# Mutations of a minibinder against the Rhodococcus A-factor receptor protein

The target was the A-factor receptor protein from Rhodococcus, and the sequence used may represent one domain of it. Its binding site was a patch of helices and adjoining loops that combined hydrophobic side chains, charged groups and accessible backbone.

Target sequence: MAKQARAAATRHQVLEGAALSFEKLGYGGASLSGILSYADVTKGALYFHFESKEALAWAVIKEQHAMAMLAAQRVLATAQSPMEAILLCAKEMARQLLTEPIVRAGVRLTLELGTSRGPATDPYIDWTDTLVALAGKAREAGELRATVDPAALARFLVSSFTGMQLVSEALTGRADLYERLADMWGLLLPSIASPDMLPRLLELVALRDDVAS

Starting binder, 94 residues: PTLDDLNPYQERMHVFGKRLNAKHARAVRRGDSPERIAAMERGLAELDALDIAAMAGYNVFKKLPDDDDEGLSGVIRFFEALADRSQEVAEAFD

Folding the sequences together gives this model.
């Protein structure tokens, strides 16, 4: 069909433009014409790839989550322990929020649209499941106190990170995001880390971003 | 008829959308009256609704059989009406 032969812009270019618009204006405030202006694509390119503004928003959420999970897989391949993997995943998520418009937009849209009517994959459920598994392994390895409930810790981490980055964005445009993340760990780790591991874990929190990336 | 037959109307809608967006941005920078700015924002909201309708029409066109000349021509006429309305909305602020 000649209809497919004229695609001038990639689907990802449309997603990037949509992310810039959704990040700034939210779902309700973003218009199709505003998205086009950010993406520098034609109306035909947008319409070719997406059936609606809602479909586009869900695609941004899906892309954000894929980027986050890919980065988590890379951390898991190189981390020296389950608890190190948890710390590095949180730092990497903070880095993505600072550098990736798709990630910022996806996080905002996840809160605005809710997950009950969304795609099959729920970012909060997937992250909670990932962190339950890692926290369980961390406790088995002696990195966490035996009294720590892995499911409770996972829920706390997802909630705490979400609230922390939201307030950081609202007050400082995320200028203090890494500082707030370090504060979160400084308050939490003494209560959950086994005594033998605490000095090493606090040392990992203190490492500069260029070492951790 | 092909998707290329929609291009002239899509371009017309794009031109008028850009025109009203630029006019609105200038009005905000100049500090024009809240009433004038609000009227432009209502115009921009109508242009967005026309874009949503165009998106729906594009999807209909993609799904029609290539030999459904009557259906394909009907979508082309629909795009012409959307472009005409986009022009009317934008020109109200000239």
């Amino acid at each position: 069909m000649a209809k497919q032969a004229r695609a001038a812009a990639t689907r990802h270019q449309v997603l990037e433009g949509a992310a810039l618009s959704f990040e700034k204006l939210g779902y309700g405030g973003a218009s199709l014409s505003g998205i086009l202006s950010y993406a520098d694509v034609t109306k035909g390119a947008l319409y070719f790839h997406f059936e609606s503004k809602e479909a586009l928003a869900w695609a941004v959420i899906k892309e954000q989550h894929a980027m986050a999970m890919l980065a988590a897989q890379r951390v898991l391949a190189t981390a020296q322990s389950p608890m190190e993997a948890i710390l590095l995943c949180a730092k990497e998520m903070a880095r993505q929020l600072l550098t990736e418009p798709i990630v910022r937009a996806g996080v905002r849209l996840t809160l605005e649209l809710g997950t009950s009517r969304g795609p099959a994959t729920d970012p909060y459920i997937d992250w909670t499941d990932t962190l339950v598994a890692l926290a369980g392994k961390a406790r088995e390895a002696g990195e966490l106190r035996a009294t720590v409930d892995p499911a409770a810790l996972a829920r706390f981490l997802v909630s705490s990170f979400t609230g922390m980055q939201l307030v950081s964005e609202a007050l400082t445009g995320r200028a203090d995001l890494y500082e707030r993340l370090a504060d979160m760990w400084g308050l939490l780790l003494p209560s959950i880390a086994s005594p033998d591991m605490l000095p090493r874990l606090l040392e990992l929190v203190a490492l500069r971003d260029d070492v951790a990336s | 008829p092909t998707l290329d037959d929609l291009n002239p109307y899509q371009e017309r809608m794009h031109v008028f959308g850009k025109r009203l967006n630029a006019k609105h941005a200038r009005a905000v920078r100049r500090g024009d009256s809240p009433e004038r700015i609000a009227a432009m924002e209502r115009g921009l909201a109508e242009l967005d609704a026309l874009d949503i309708a165009a998106m729906a029409g594009y999807n209909v066109f993609k799904k029609l059989p290539d030999d459904d000349d009557e259906g394909l021509s009907g979508v082309i006429r629909f795009f012409e009406a959307l472009a005409d309305r986009s022009q009317e909305v934008a020109e109200a602020f000239d």

All structures and binding effects described here were computed, and none was measured.

The starting binder met the target mainly through helix 2, which lay against target Leu32, Lys43, Tyr47 and Phe48 and the loop from Phe50 to Ser52. Helix 1 reached target Lys43 through binder His14. Each mutant was made from the running best and compared with it, and a mutation was carried forward only where stated. All mutations were in the binder.

## Helix 2 at the aromatic patch and loop

Under the Tyr58Trp mutation, interaction with the target was predicted to be strongly disfavoured. Binder Tyr58, on helix 2, had rested against target Tyr47 and Phe48, whereas the tryptophan mutant could not be placed on the target with confidence. The larger indole probably did not fit where the tyrosine ring had met this aromatic pair.

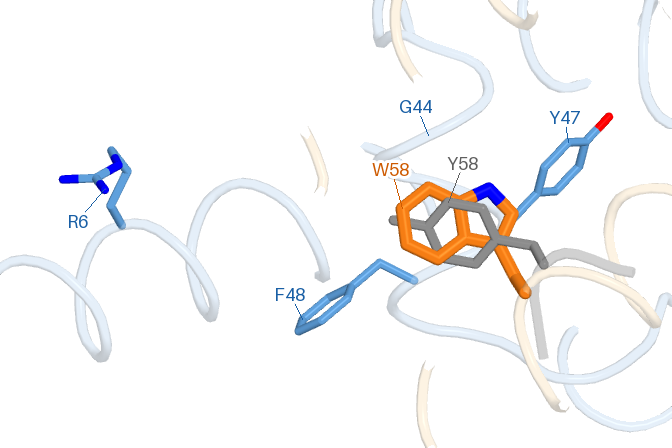
Tyr58Trp near target Arg6, Gly44, Tyr47 and Phe48, with the old side chain in gray, the new one in orange and target residues in blue. Here and below, any dashes link polar atoms that lie close in one sampled model; a bond that most other predictions lack is treated as absent in the text.

The binder bearing Phe61Ile was predicted to hold the target less well than the running best. Binder Phe61, on helix 2, had no lasting contact with the target, yet its replacement left the binding arrangement uncertain. The contacts did not explain this, although the ring may have supported the binder's own fold.

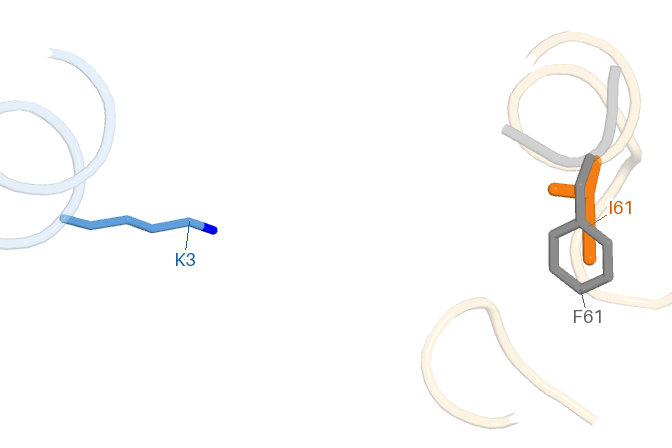
Phe61Ile, shown with target Lys3.

Taken alone, the Met55Trp mutant was expected to bind about as tightly as the running best. Binder Met55, on helix 2, lay against target Leu32, Leu46, Tyr47, Phe50, Glu51 and Ser52. Tryptophan kept these contacts, reached target Lys53 and hydrogen-bonded to the backbone of target Phe50 and Glu51, but binder Lys62 lost its hydrogen bond to the backbone of target Phe48. The site apparently had room for a larger hydrophobic group, with gains and losses that may have cancelled.

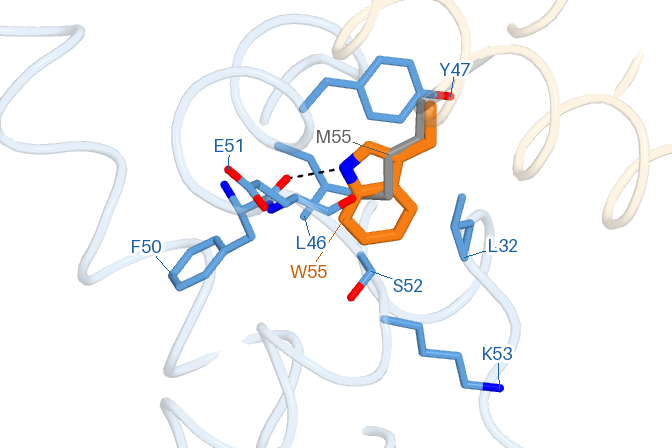
Met55Trp among target Leu32, Leu46, Tyr47 and Phe50 through Lys53.

## Positions near the target's charged side chains

The predicted effect of Asp4Glu was that binding became neither stronger nor weaker. In this comparison, neither residue at binder position 4, early in helix 1, held a persistent contact with the target. Lengthening the side chain while keeping its charge presumably changed little at the interface.

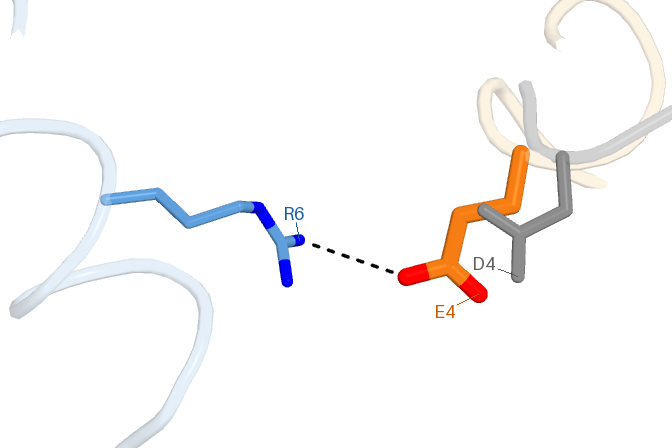
Asp4Glu, shown with target Arg6.

With Asn59Arg, the modelled interaction was heavily disfavoured. Binder Asn59, on helix 2, had leaned on target Glu51 and hydrogen-bonded to its backbone, and the mutant gave no reliable complex. Although arginine might seem a natural partner for glutamate, the result suggested that a compact group fitting against the backbone mattered more than opposite charge.

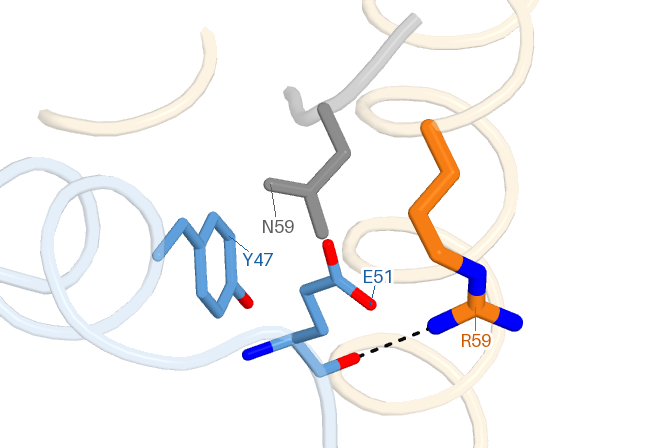
Asn59Arg, shown with target Tyr47 and Glu51.

The binder bearing His14Thr was computed to hold the target better than the running best, and the mutation was carried forward. Binder His14, on helix 1, had pressed against target Lys43, while threonine only grazed it. The smaller side chain may have eased crowding around the lysine, but the contacts alone did not establish a cause.

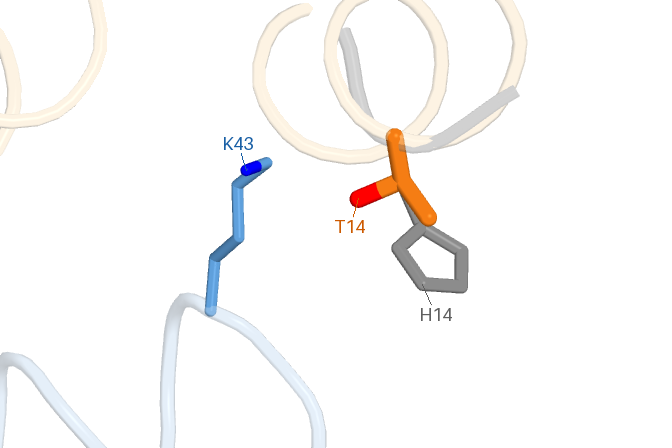
His14Thr beside target Lys43.

On its own, Asp4Gln was expected to leave binding about as tight as in the running best. In the model containing Thr14, binder Asp4 formed a salt bridge with target Arg6, whereas glutamine made no stable target contact. That peripheral bridge therefore appeared to contribute little, as is common for ion pairs exposed to water.

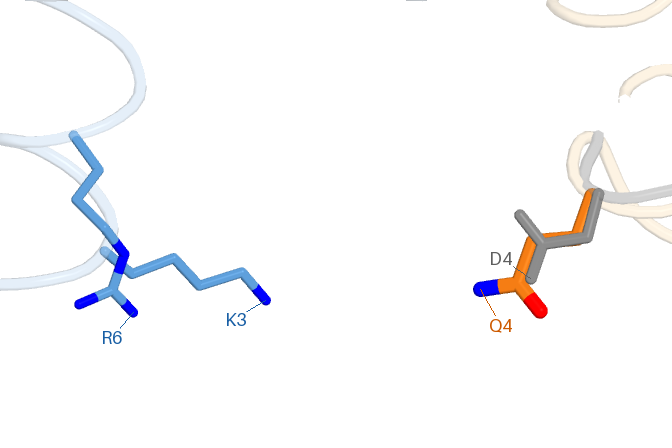
Asp4Gln, shown with target Lys3 and Arg6.

## Around target Leu32, Ser33 and Lys43

The computed effect of Asp51Trp was that binding became much weaker. Binder Asp51, on helix 2, had touched target Leu32, formed a salt bridge with target Lys43 and hydrogen-bonded through its own backbone to target Tyr47. No dependable binding arrangement emerged with tryptophan. The mutation both removed a charge and added bulk, and either could have been responsible.

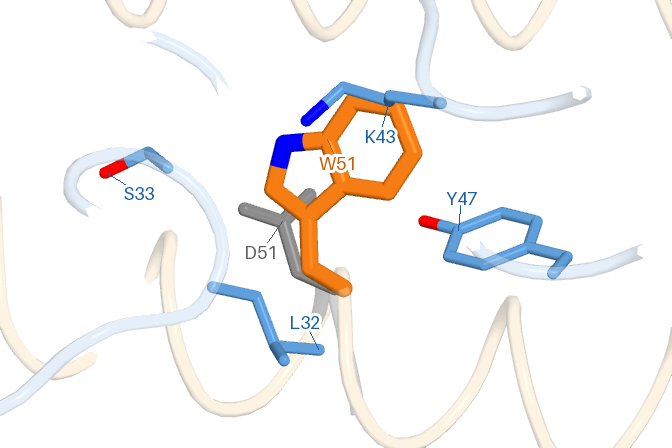
Asp51Trp laid onto the earlier design's pose, with target Leu32, Ser33, Lys43 and Tyr47.

Under the Asp51Leu mutation, interaction was predicted to be strongly disfavoured. Leucine is much nearer to aspartate in size and might have suited target Leu32, but it could not pair with target Lys43, and the complex was again poorly defined. Together, the two mutants at this position pointed to a need for the carboxylate.

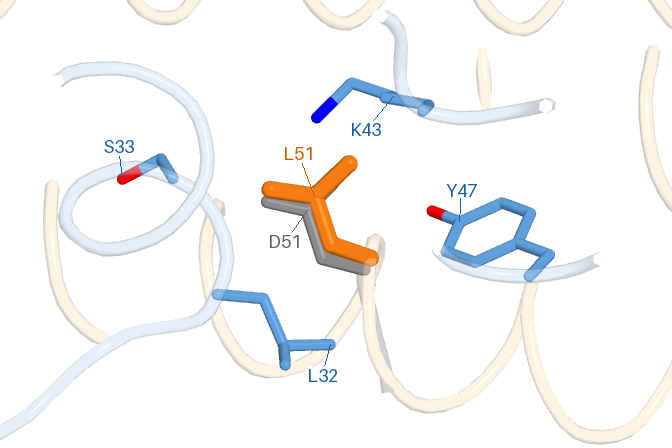
Asp51Leu laid onto the earlier design's pose, with target Leu32, Ser33, Lys43 and Tyr47.

The binder bearing Asn21Glu was predicted to stick to the target better than the running best, and Glu21 was carried forward with Thr14. Binder Asn21, on helix 1, had only brushed target Ser33, whereas glutamate hydrogen-bonded to it. The extra length probably brought a good acceptor within reach of the serine. The salt bridge between binder Asp4 and target Arg6 disappeared, consistent with its having a minor role.

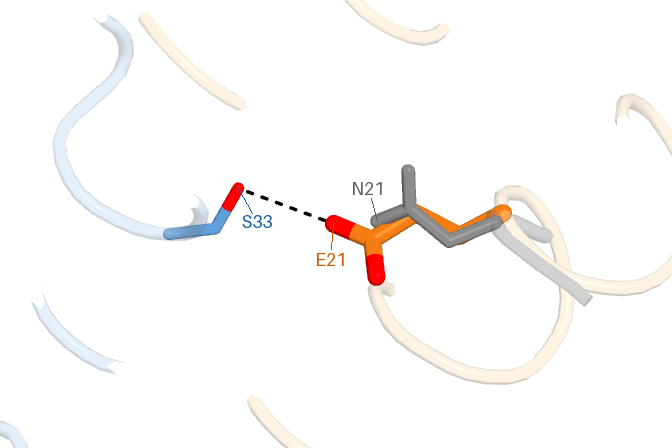
Asn21Glu beside target Ser33.

Taken alone, the Met13Ile mutant was expected to bind far less tightly than the running best. Both residues at this helix 1 position made only glancing contact with target Lys43, but in the mutant binder Gln10 no longer rested on target Tyr47. The β-branched isoleucine may have disturbed the local helix packing, although the contact changes hardly accounted for so large a loss.

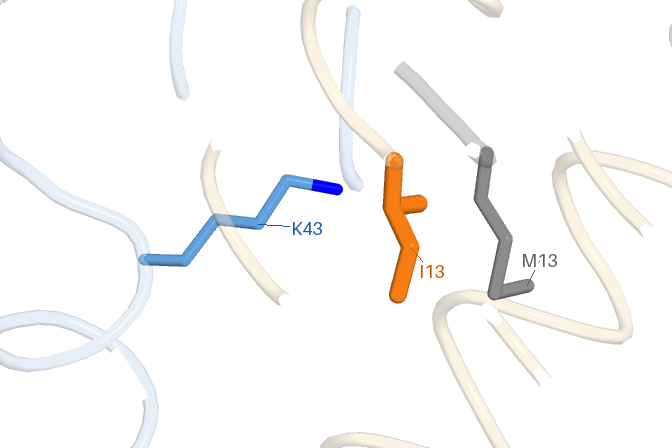
Met13Ile, shown with target Lys43.

## Target Tyr47 and the surrounding surface

The predicted effect of Asn59His was that binding became weaker. In the running best, binder Asn59 touched target Glu51 and now hydrogen-bonded to the backbone of target Tyr47. Histidine preserved these contacts and added a bond to the backbone of target Phe50, while binder Lys62 lost its bond to the backbone of target Phe48. As with arginine, a side chain larger than asparagine seemed to fit poorly here.

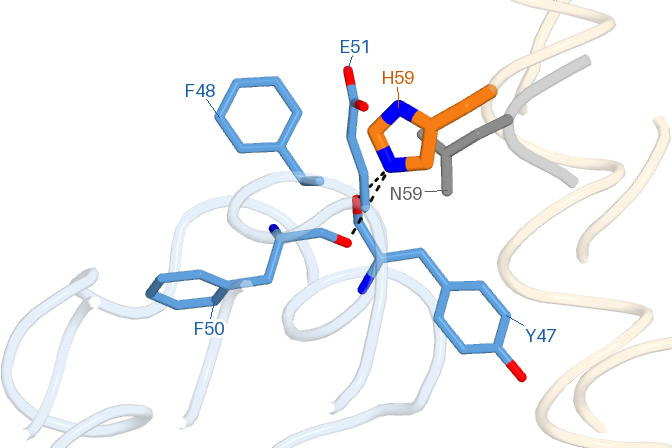
Asn59His, shown with target Tyr47, Phe48, Phe50 and Glu51.

With Ala54Ser, the modelled interaction was essentially unaffected. Binder Ala54, on helix 2, sat against target Tyr47, and serine hydrogen-bonded to that residue. Elsewhere, binder Gln10 lost contact with target Tyr47, binder Met55 lost contact with target Leu46, and the hydrogen bond from binder Asn59 moved from the backbone of target Tyr47 to that of Glu51. A small polar group was apparently tolerated, with its new bond perhaps offset by looser packing.

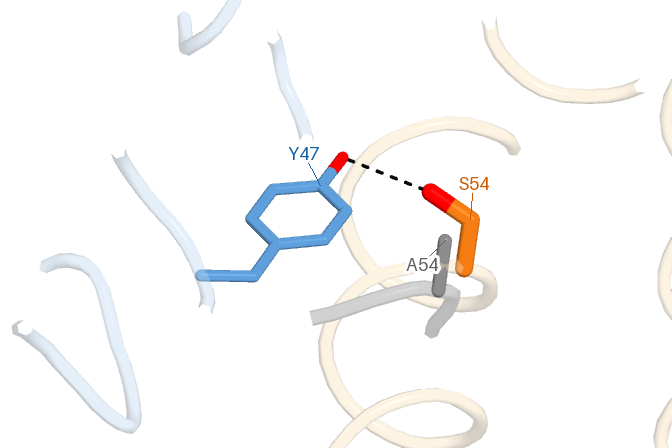
Ala54Ser beside target Tyr47.

The binder bearing Ala54Ile was computed to hold the target far worse than the running best. Once a branched side chain replaced the methyl group facing target Tyr47, the binder had no well-defined placement. Given the tolerance for serine, space appeared to matter more than hydrophobicity at this position.

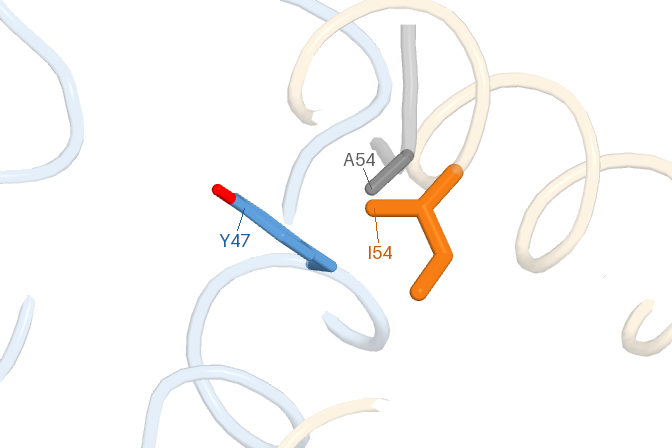
Ala54Ile, shown with target Tyr47.

Tested again, now alongside Thr14 and Glu21, the Tyr58Trp mutant was expected to bind far less tightly than the running best. Binder Tyr58 had still lain against target Tyr47 and Phe48, and tryptophan again yielded no trustworthy complex. The helix 1 mutations evidently did not compensate for the larger ring.

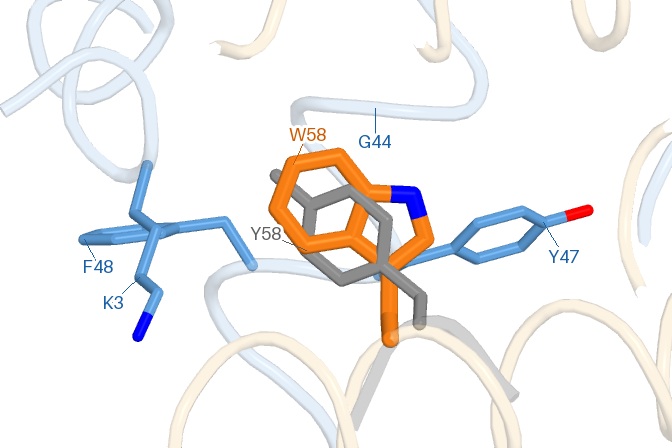
Tyr58Trp, shown with target Lys3, Gly44, Tyr47 and Phe48.

The computed effect of Gln10His was that binding became weaker. Binder Gln10, on helix 1, lay against target Lys43 and Tyr47 and hydrogen-bonded to the backbone of target Gly44. Histidine kept the packing but lost the bond, possibly because its rigid ring could not match the reach of the flexible amide. Binder Lys63 also lost a salt bridge with target Glu51, and binder Asn59 switched its backbone partner from target Tyr47 to Glu51.

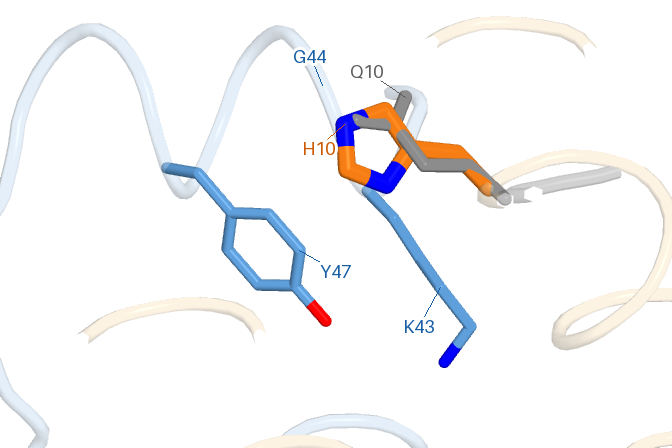
Gln10His, shown with target Lys43, Gly44 and Tyr47.

Under the Ala54Lys mutation, interaction was predicted to be strongly disfavoured. Alanine had fitted closely against target Tyr47, and the lysine mutant could not be positioned reliably. This agreed with the size limit inferred from serine and isoleucine, and a positive charge near target Lys43 may have added to the penalty.

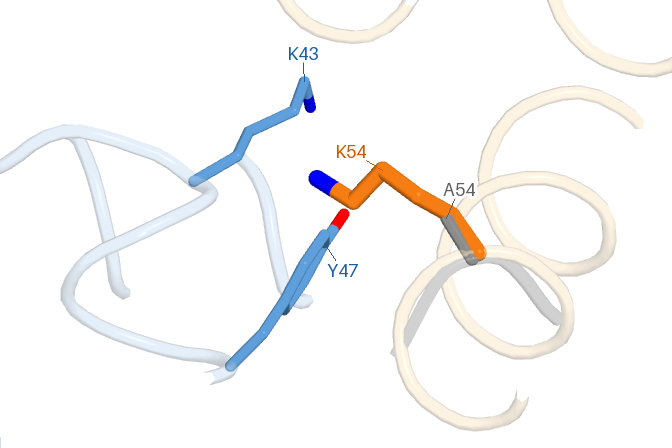
Ala54Lys laid onto the earlier design's pose, with target Lys43 and Tyr47.

The binder bearing Gly17Asp was predicted to hold the target better than the running best, and the mutation was retained. Binder Gly17, on helix 1, had made no sustained target contact. Aspartate reached target Ser33 and formed a salt bridge with target Lys43, which remained paired with binder Asp51. The gain probably came from placing a complementary charge in previously unused space.

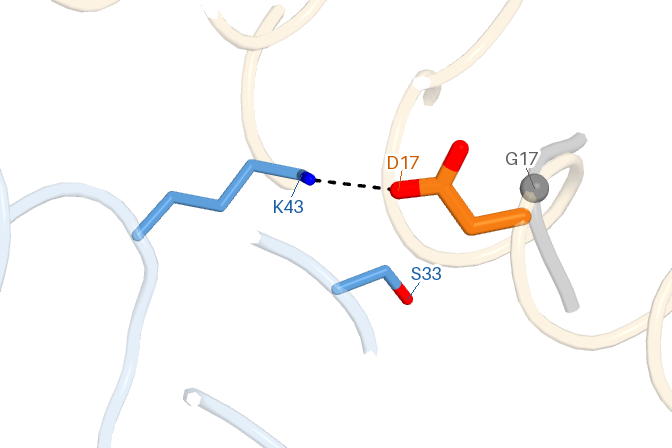
Gly17Asp beside target Ser33 and Lys43.

## The whole interface

The best design overall was His14Thr + Asn21Glu + Gly17Asp. It was predicted to bind far better than the starting binder, and its interface was modelled with confidence.

Final binder: PTLDDLNPYQERMTVFDKRLEAKHARAVRRGDSPERIAAMERGLAELDALDIAAMAGYNVFKKLPDDDDEGLSGVIRFFEALADRSQEVAEAFD

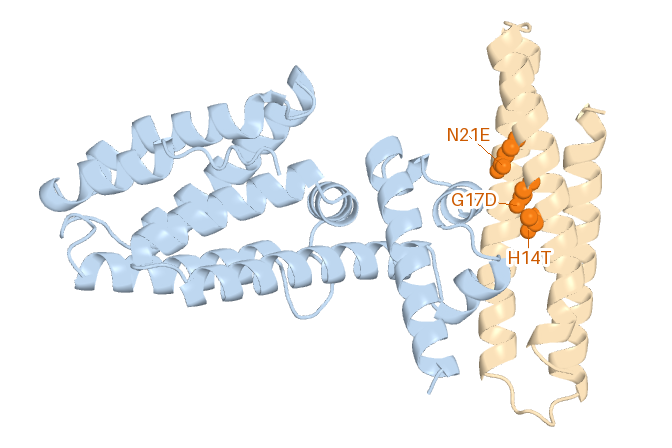
The final complex, with the target in pale blue, the binder in pale orange and side chains that differ from the start as orange spheres.

On binder helix 2, the predictions favoured aspartate at position 51 to pair with target Lys43, a small residue (alanine or serine) at 54 against target Tyr47, and tyrosine at 58 against target Tyr47 and Phe48. Position 55 accepted either methionine or tryptophan as a broad hydrophobic contact, while 59 preferred compact asparagine beside the target backbone. Binder Asp48, Ile52, Lys62 and Lys63 completed this face but were not varied.

On binder helix 1, the predictions favoured acidic side chains at positions 17 and 21, facing the region of target Ser33 and Lys43. They also preferred threonine to histidine at 14, and glutamine at 10, where it reached the backbone of target Gly44. Position 4 was indifferent to the substitutions tried.

The computed results argued against hydrophobic replacements at binder position 51, bulky residues at 54, larger side chains at 58 and 59, and histidine at 10. They also argued against isoleucine in place of binder Met13 or Phe61, even though those residues had little or no direct contact with the target.